# Designing a nanobody against a DUF4019 domain-containing protein

The target is a DUF4019 domain-containing protein from Pseudomonadota: MYTHLRLIFITLFFLSGCITQADQQQEADKIINDLHQAIQQKQWDAATQLFNPDFFKTEPKKHWQQQFGLLQEKLGEITGFHIASKSKDPRFGGDFYIYIISVRHEHGFSHETVTLFKSLDDKPLAISGYQIKAQRNP

The starting nanobody, numbered sequentially along the chain: QVQLVESGGGLVQAGGSLRLSCAASGSVGIILYAGWYRQAPGKQRELVAAIIFNGLIKYADSVKGRFTLSRDNAKNTVYLQMNSLKPEDTAVYYCNVLSAGNYWGQGTQVTVSS

Co-folded model of the target and the binder:
């Protein structure tokens, strides 16, 4: 009777570890989708809340937002996006999730790279790196 | 179009010092991870020191107490101060920077003569 209880505790320990890894991948995908919905609807407060706040200490929110106005002048409104690739890049101190994204506009495409970071501490997964540029060879 | 410019390598006598610099140019954005790696002839590339944007730093055991990693975020530059250099520190040193993308320098030679 006591032996069966000890086996149950060992099994629960394994399940806890596996759940943590799977949840981070699905959460990264959700953040990418939420980001693009917010950008497309010009809900800039919602978009910037997905970022690590430190991102905007070196690139102010207003400057970050203005780049989409410049893209709209060149390429028209955003009409959708496609994840071209994604990867998990483990480093000491945490995991990076790197997304390469093709953003469709009315008159062309832009190339977007989004990097999310999950530290080993309790801080949530958040966007920590972002770049978008008009694609040169449509 | 991010470019990494490494500098500060060269020839130095054992016990001497060198300071390596890695400057990221262009629209690099916020540097999330920066590290120095080294590769000696006939050996695999190994991590020497790295820093992530939250302030955590790791050193290889072989360099602890002798090397100091630092960064200047305003200049997008990462430094490796190498003190008390030994002949076994002889290698090509490579800078690695992760921001929106993952970038590597071309390497700088460090030679420590006995």
């Amino acid at each position: 009777m006591y032996t069966h209880l000890r086996l149950i505790f060992i099994t629960l320990f394994f399940l806890s570890g596996c759940i943590t890894q799977a949840d981070q991948q699905q959460e990264a995908d959700k953040i990418i989708n939420d980001l693009h919905q917010a950008i497309q609807q010009k809900q800039w407060d919602a978009a910037t809340q997905l970022f690590n706040p430190d991102f905007f200490k070196t690139e102010p929110k207003k400057h970050w937002q203005q780049q989409f106005g410049l893209l709209q002048e060149k390429l028209g409104e955003i009409t959708g996006f496609h994840i071209a690739s994604k990867s998990k890049d483990p480093r000491f101190g945490g995991d990076f999730y790197i997304y390469i994204i093709s953003v469709r506009h009315e008159h062309g495409f832009s190339h977007e790279t989004v990097t999310l970071f999950k530290s080993l501490d309790d801080k949530p997964l958040a966007i920590s790196g972002y770049q978008i540029k008009a694609q040169r060879n449509p | 179009q991010v470019q990494l410019v490494e500098s500060g390598g060269g020839l130095v006598q054992a016990g001497g010092s060198l300071r390596l610099s890695c400057a990221a140019s262009g629209s690099v954005g916020i540097i999330l991870y920066a590290g120095w790696y080294r590769q000696a002839p006939g050996k695999q590339r190994e991590l020497v020191a790295a820093i992530i944007f939250n302030g955590l730093i790791k050193y290889a055991d072989s360099v602890k107490g002798r090397f100091t990693l630092s960064r200047d975020n305003a200049k997008n530059t990462v430094y490796l101060q190498m003190n008390s250099l030994k002949p076994e520190d002889t290698a090509v040193y490579y800078c690695n920077v992760l921001s929106a993308g993952n970038y590597w320098g071309q390497g700088t030679q460090v030679t420590v003569s006995s």

All structures and effects on binding here are presumably reasonable estimates from structure prediction, not measurements.

## Leu56 to Arg and Asn102 to Arg

Binder Leu56, in CDR2, grazes target Phe92 and Gly93, while Asn102, in CDR3, hydrogen-bonds to target Arg91. Replacing both with arginine is computed to be neutral, so the starting design remains the parent. Arg56 stays peripheral. Arg102 gains a hydrogen bond to target Ser87 and a salt bridge to Asp89, but repulsion from nearby Arg91 may cancel the benefit.

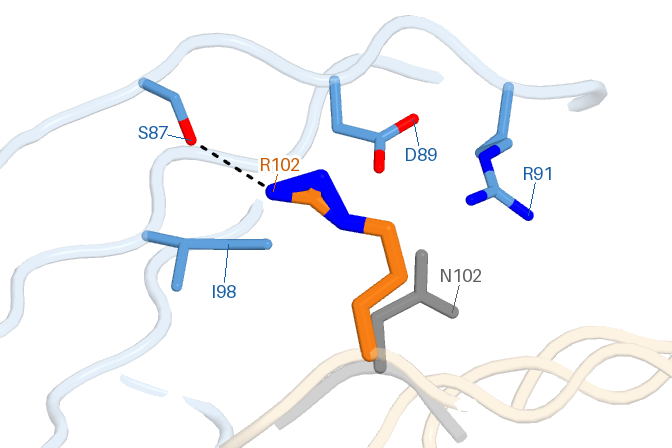
Asn102 to Arg beside target Ser87, Asp89, Arg91 and Ile98, with the old side chain gray, the new one orange and target residues blue. Throughout, dashed lines are the polar contacts of just the one model drawn; the text counts only contacts that most of the models share.

## Tyr33 to Asp and Ile57 to Trp

Tyr33, in CDR1, lies against target Arg91, Phe92 and Phe96; Ile57, in CDR2, only brushes Phe92. The variant with Asp33 and Trp57 is a predicted loss. Asp33 forms a salt bridge with Arg91, but both it and binder Ala50 lose Phe92, and Trp57 adds no packing. A charge pair may be poor compensation for an aromatic ring here.

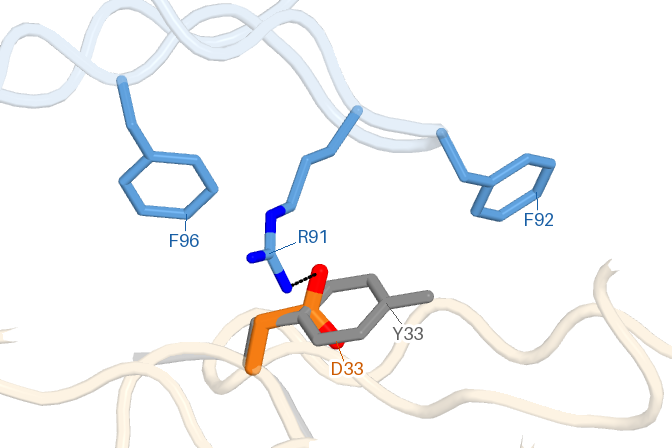
Tyr33 to Asp, with target Arg91, Phe92 and Phe96.

## Leu32 to Ser and Asn96 to Ala

Leu32, in CDR1, rests on target Phe96, Thr115 and Ser128, and binder Asn96, in CDR3, hydrogen-bonds to Arg91. Shortening them to serine and alanine is computed to be unfavorable. Ser32 keeps Phe96 and bonds to the Ser128 backbone but loses Thr115, while Ala96 makes no stable contact. The lost packing, the lost bond to Arg91 or both could be responsible.

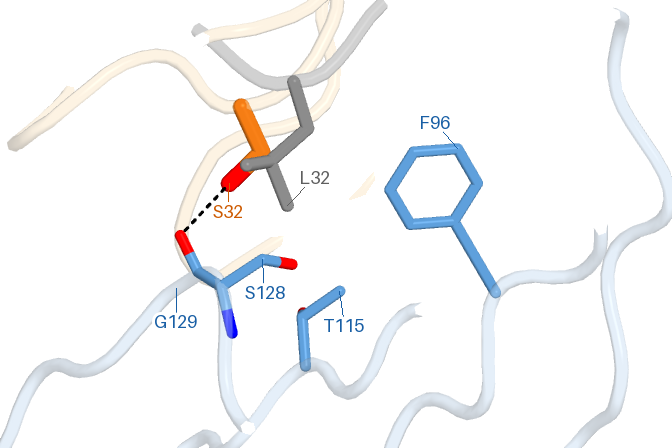
Leu32 to Ser, with target Phe96, Thr115, Ser128 and Gly129.

## Tyr33 to Arg

Arginine alone replaces the Tyr33 ring that meets target Arg91, Phe92 and Phe96. The predicted loss is large, and the nanobody can no longer be placed reliably. The change removes an aromatic surface and probably brings a positive charge up against Arg91.

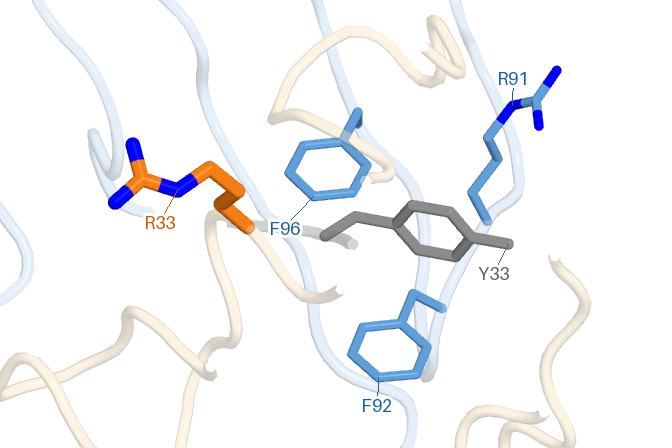
Tyr33 to Arg, with target Arg91, Phe92 and Phe96.

## Ala50 to Val and Ile57 to Phe

In CDR2, Ala50 contacts target Phe92, and Ile57 sits at that ring's margin. Enlarging them to valine and phenylalanine brings no clear predicted change, and the parent stays. Val50 keeps the contact and Phe57 remains marginal. Binder Leu98 picks up Arg91, but Tyr33 loses Phe92 and Ile52 loses Phe117, so the extra bulk seems merely to redistribute the packing.

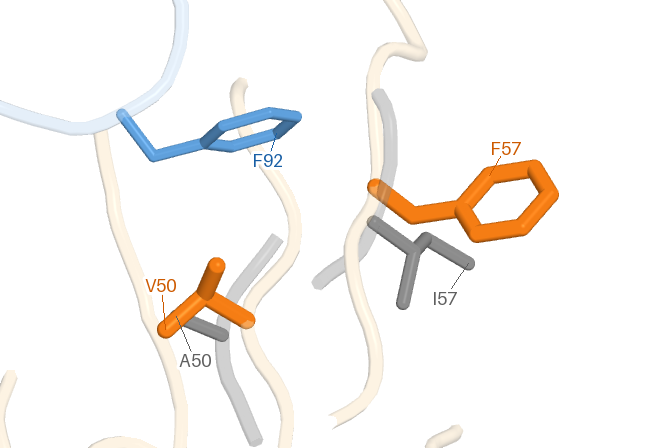
Ala50 to Val and Ile57 to Phe, with target Phe92.

## Leu56 to Met and Asn102 to Tyr

Methionine replaces Leu56, at the edge of target Phe92 and Gly93, and tyrosine replaces Asn102, a hydrogen-bond partner of Arg91. The computed result is level with the parent, which is retained. Met56 settles on Gly93, and Tyr102 bonds to Asp89 and lies against target Ile98. These additions may be offset by losing the Arg91 bond and the contacts of binder Ala100 with Thr113 and Thr115.

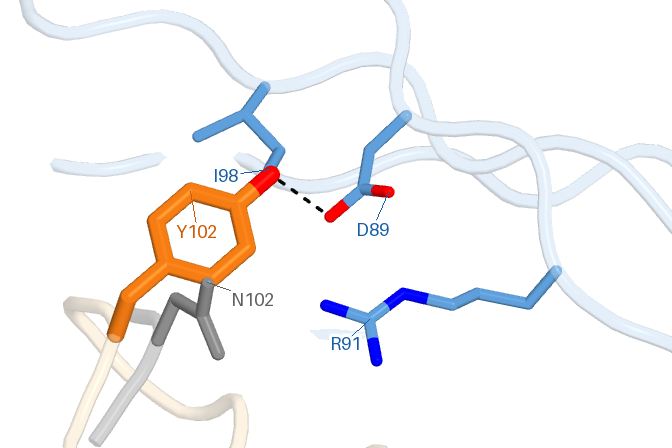
Asn102 to Tyr, with target Asp89, Arg91 and Ile98.

## Ile30 to Arg and Ile57 to Val

Ile30, in CDR1, leans on Phe55 in a target helix, while Ile57 hardly reaches Phe92. Changing them to arginine and valine is computed to be favorable, and this variant becomes the parent. Arg30 still lies on Phe55, and Val57 is still marginal, so the contacts do not explain the gain. Arginine might suit the nearby acidic target Asp54, but neither change is tested alone.

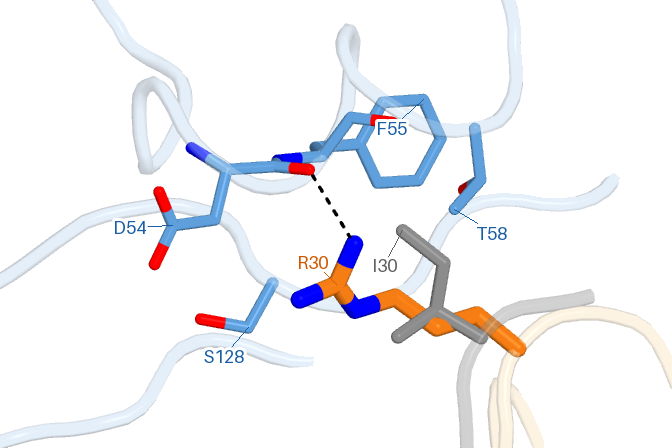
Ile30 to Arg, with target Asp54, Phe55, Thr58 and Ser128.

## Tyr33 to Phe

This change removes just the hydroxyl from the ring that contacts target Arg91, Phe92 and Phe96. The predicted effect is negligible, and tyrosine stays. Phe33 keeps all three partners, suggesting that the ring does the work and the hydroxyl is dispensable.

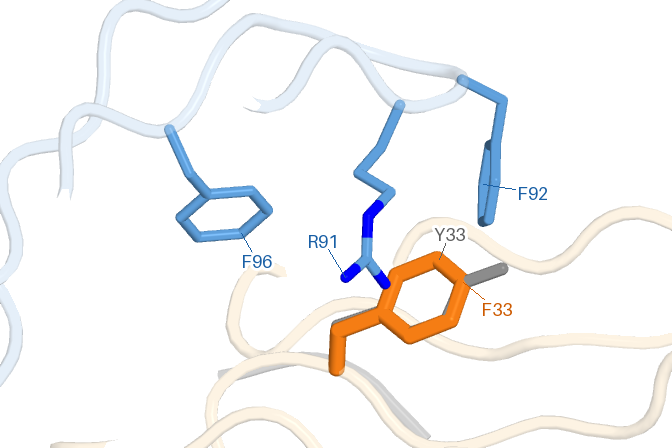
Tyr33 to Phe, with target Arg91, Phe92 and Phe96.

## Lys58 to His

Binder Lys58, in CDR2, lies against Phe92 in a target loop. Histidine here gives a predicted gain and is carried forward. His58 keeps that contact, perhaps offering the phenylalanine a better partner in its flat, mostly uncharged ring.

The interface also adjusts elsewhere, which may contribute. Binder Arg30 now hydrogen-bonds to target Thr58 and Leu32 reaches Gly129, while Tyr33 and Ala50 leave Phe92 and Ser27 loses its backbone bond to Gln131.

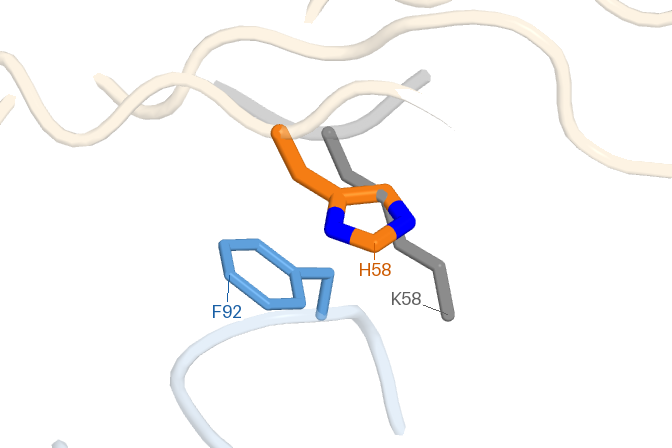
Lys58 to His, with target Phe92.

## Tyr33 to Ile and Asn54 to Ser

Tyr33 now contacts target Arg91 and Phe96, and Asn54, in CDR2, skims Phe117. With isoleucine and serine in their places, the variant is computed to be strongly unfavorable. Ile33 keeps Arg91 but trades Phe96 for Phe92, Ser54 has no lasting contact, and Arg30 loses its bond to Thr58. A branched aliphatic side chain probably cannot stand in for the flat ring, although Ser54 may share the blame.

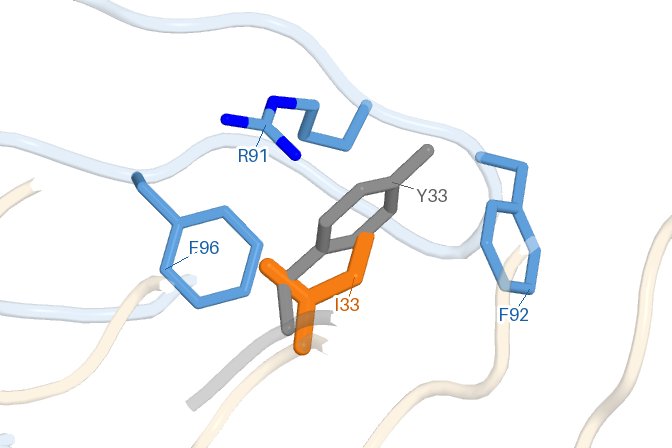
Tyr33 to Ile, with target Arg91, Phe92 and Phe96.

## Asn96 to Tyr

Binder Asn96, which hydrogen-bonds to target Arg91, becomes tyrosine. A predicted loss follows. Tyr96 both bonds to and packs against Arg91, and binder Tyr37 bonds to it too, but Asn102 loses its own bond. The larger ring may disturb the polar arrangement around the arginine, despite the added contacts.

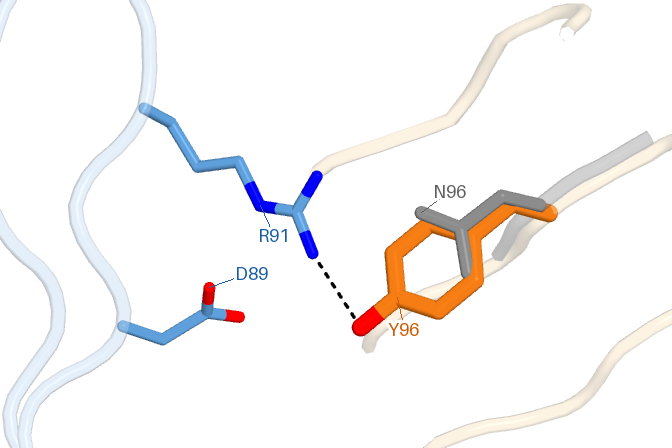
Asn96 to Tyr, with target Asp89 and Arg91.

## Leu32 to Phe and Ile52 to Thr

Leu32 fits against target Phe96, Thr115, Ser128 and Gly129, while binder Ile52, in CDR2, covers Phe92, Gly93 and Phe117. Phenylalanine and threonine at these positions bring a large predicted loss, with no dependable binding geometry. Crowding at 32 or reduced hydrophobic surface at 52 could each account for it.

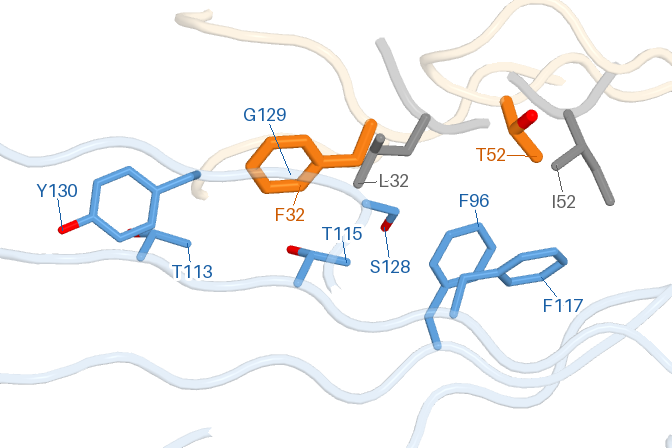
Leu32 to Phe and Ile52 to Thr, with target residues including Phe96, Thr115, Phe117 and Ser128.

## Ser27 to Glu and Asn102 to Asp

Ser27, in CDR1, now only grazes target Gln131, and Asn102 hydrogen-bonds to Arg91. Making both acidic is computed to be favorable, and the pair enters the parent. Glu27 forms a salt bridge with target Lys133, and Asp102 forms one with Arg91. Together these attractions seem to outweigh the closeness of Asp102 to target Asp89, though their separate shares are unknown.

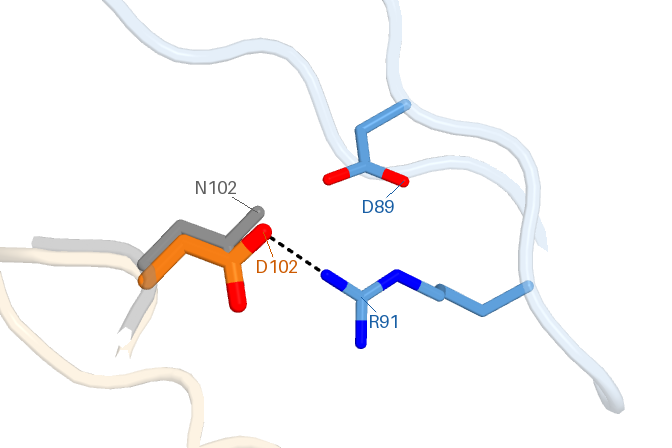
Asn102 to Asp, with target Asp89 and Arg91.

## Leu32 to Phe

Phenylalanine now replaces Leu32 on its own, against target Phe96, Thr115, Ser128 and Gly129. This is computed to be very unfavorable, again leaving the nanobody's placement uncertain. The change is therefore enough to do the damage without Thr52. Taken with the serine variant, it suggests a snug site that leucine fills and a rigid ring overfills.

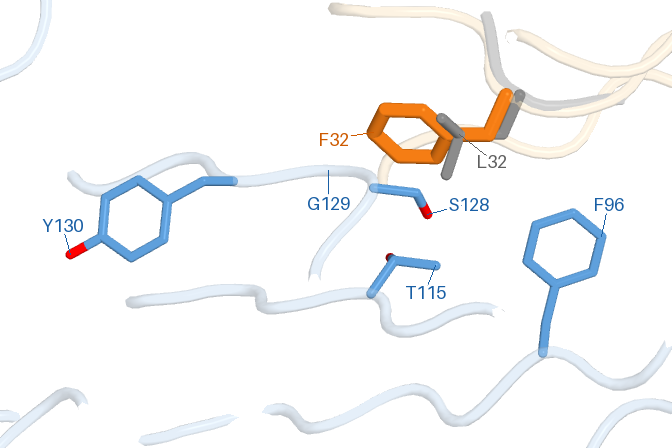
Leu32 to Phe, with target Phe96, Thr115, Ser128, Gly129 and Tyr130.

## Ile52 to Asn and Phe53 to Met

In CDR2, Ile52 contacts target Phe92, Gly93 and Phe117, and Phe53 contacts Phe96, Phe117 and Ser128. Substituting asparagine and methionine yields a predicted loss. The binder's new Asn52 retains only Phe92, and Met53 loses Phe96. Thinner hydrophobic coverage of the target's phenylalanines is the likely cause, though the two changes cannot be separated.

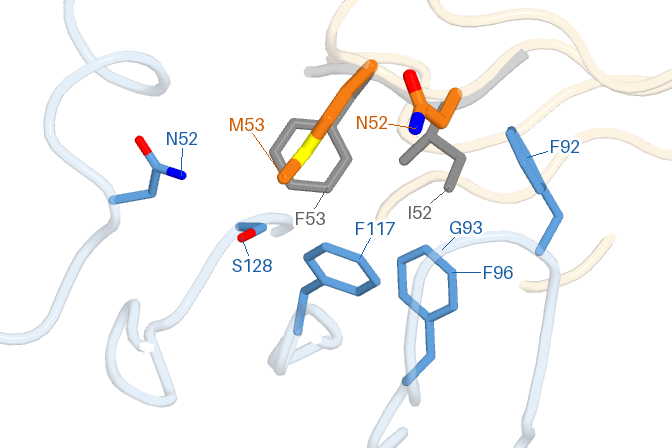
Ile52 to Asn and Phe53 to Met, with target Asn52, Phe92, Gly93, Phe96, Phe117 and Ser128.

## Glu27 to Leu and Leu98 to Pro

Glu27 pairs with target Lys133, and binder Leu98, in CDR3, rests on Phe96. The variant carrying Leu27 and Pro98 suffers a large predicted loss. The salt bridge disappears, and although Pro98 touches Arg91 and Phe96, the whole nanobody shifts. Leu32 leaves Phe96 and Thr115 for target Asn52 and Asp54. Proline may distort CDR3, compounding the loss of the charge pair.

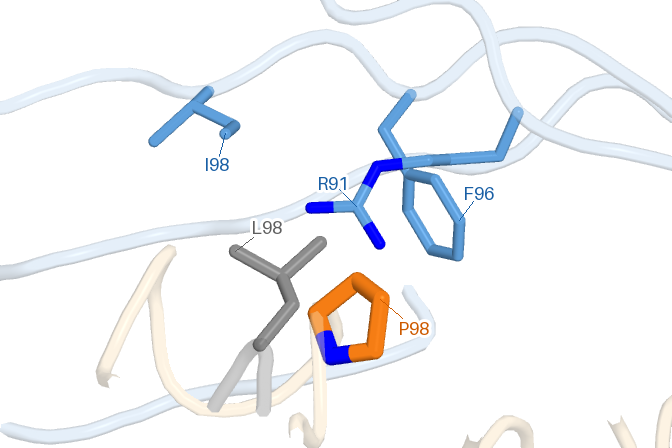
Leu98 to Pro, with target Arg91, Phe96 and Ile98.

## Leu98 to Phe and Ala100 to Trp

Binder Leu98 contacts target Phe96, and Ala100 sits close against Thr113 and Gln131. Enlarging them to phenylalanine and tryptophan is computed to be strongly unfavorable. Phe98 spreads across target Arg91, Phe96, Ile98 and Thr115, but Trp100 barely reaches the alanine's partners. The added bulk may keep CDR3 from seating against the target's strands.

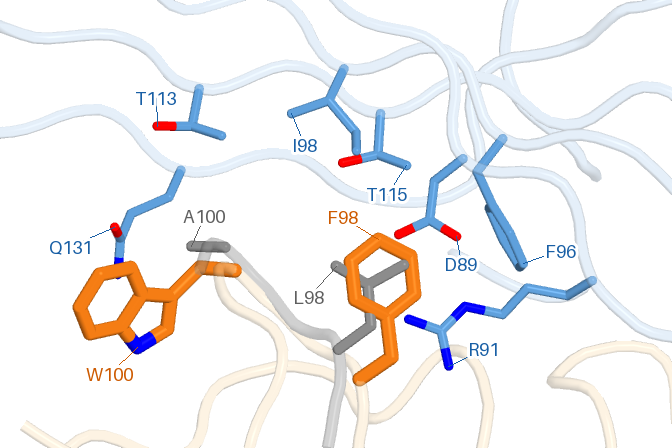
Leu98 to Phe and Ala100 to Trp, with target residues including Arg91, Phe96, Thr113 and Gln131.

## Tyr33 to Ile and Val57 to Tyr

Isoleucine replaces Tyr33, which lies on target Arg91 and Phe96, and tyrosine replaces Val57, at the fringe of Phe92. The predicted loss is large, and no trustworthy placement emerges. Tyr57 could contribute, but a variant with phenylalanine there was neutral and both Ile33 variants fare badly, which points to the missing ring at 33.

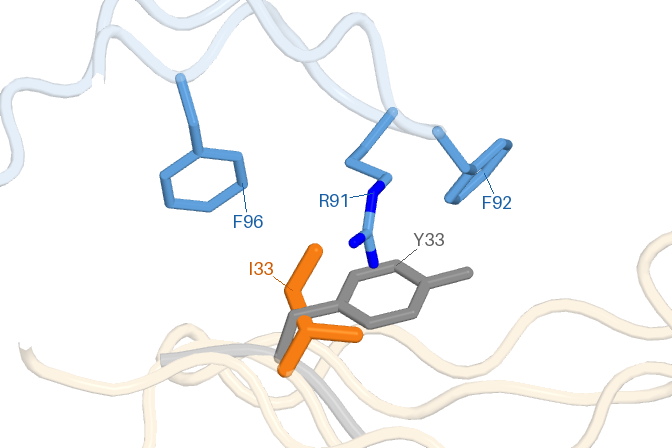
Tyr33 to Ile, with target Arg91, Phe92 and Phe96.

## The final design

The best design combines Ser27 to Glu, Ile30 to Arg, Ile57 to Val, Lys58 to His and Asn102 to Asp. It is a large predicted gain over the start, with a confidently modelled interface.

Its sequence is: QVQLVESGGGLVQAGGSLRLSCAASGEVGRILYAGWYRQAPGKQRELVAAIIFNGLVHYADSVKGRFTLSRDNAKNTVYLQMNSLKPEDTAVYYCNVLSAGDYWGQGTQVTVSS

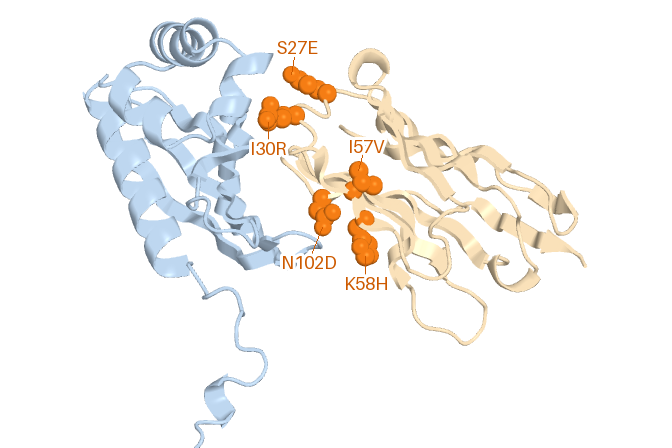
The final complex, with the target pale blue, the binder pale orange and side chains that differ from the start as orange spheres.

## What this target wants from a binder

The predictions favor close hydrophobic packing around target Phe92, Phe96 and Phe117. On the binder, that means leucine at 32, an aromatic ring at 33, and Ile52, Phe53 and Leu98 left in place, with histidine preferred to lysine at 58. A small residue at 100 appears to suit the strand surface at target Thr113 and Gln131.

Around this core, they favor complementary polar groups: binder Asn96 and Asp102 at target Arg91, Glu27 at Lys133, and Arg30 against Phe55 and Thr58. The support for positions 27, 30, 52, 53, 98, 100 and 102 comes only from paired changes. Binder positions 56 and 57 look comparatively tolerant.

The predictions argue against phenylalanine at 32, charged or aliphatic replacements at 33 and tyrosine at 96. Less certainly, they also disfavor polar residues at 52, proline at 98 and added bulk at 98 and 100. Extra contacts alone do not make a predicted gain, particularly when existing ones are displaced.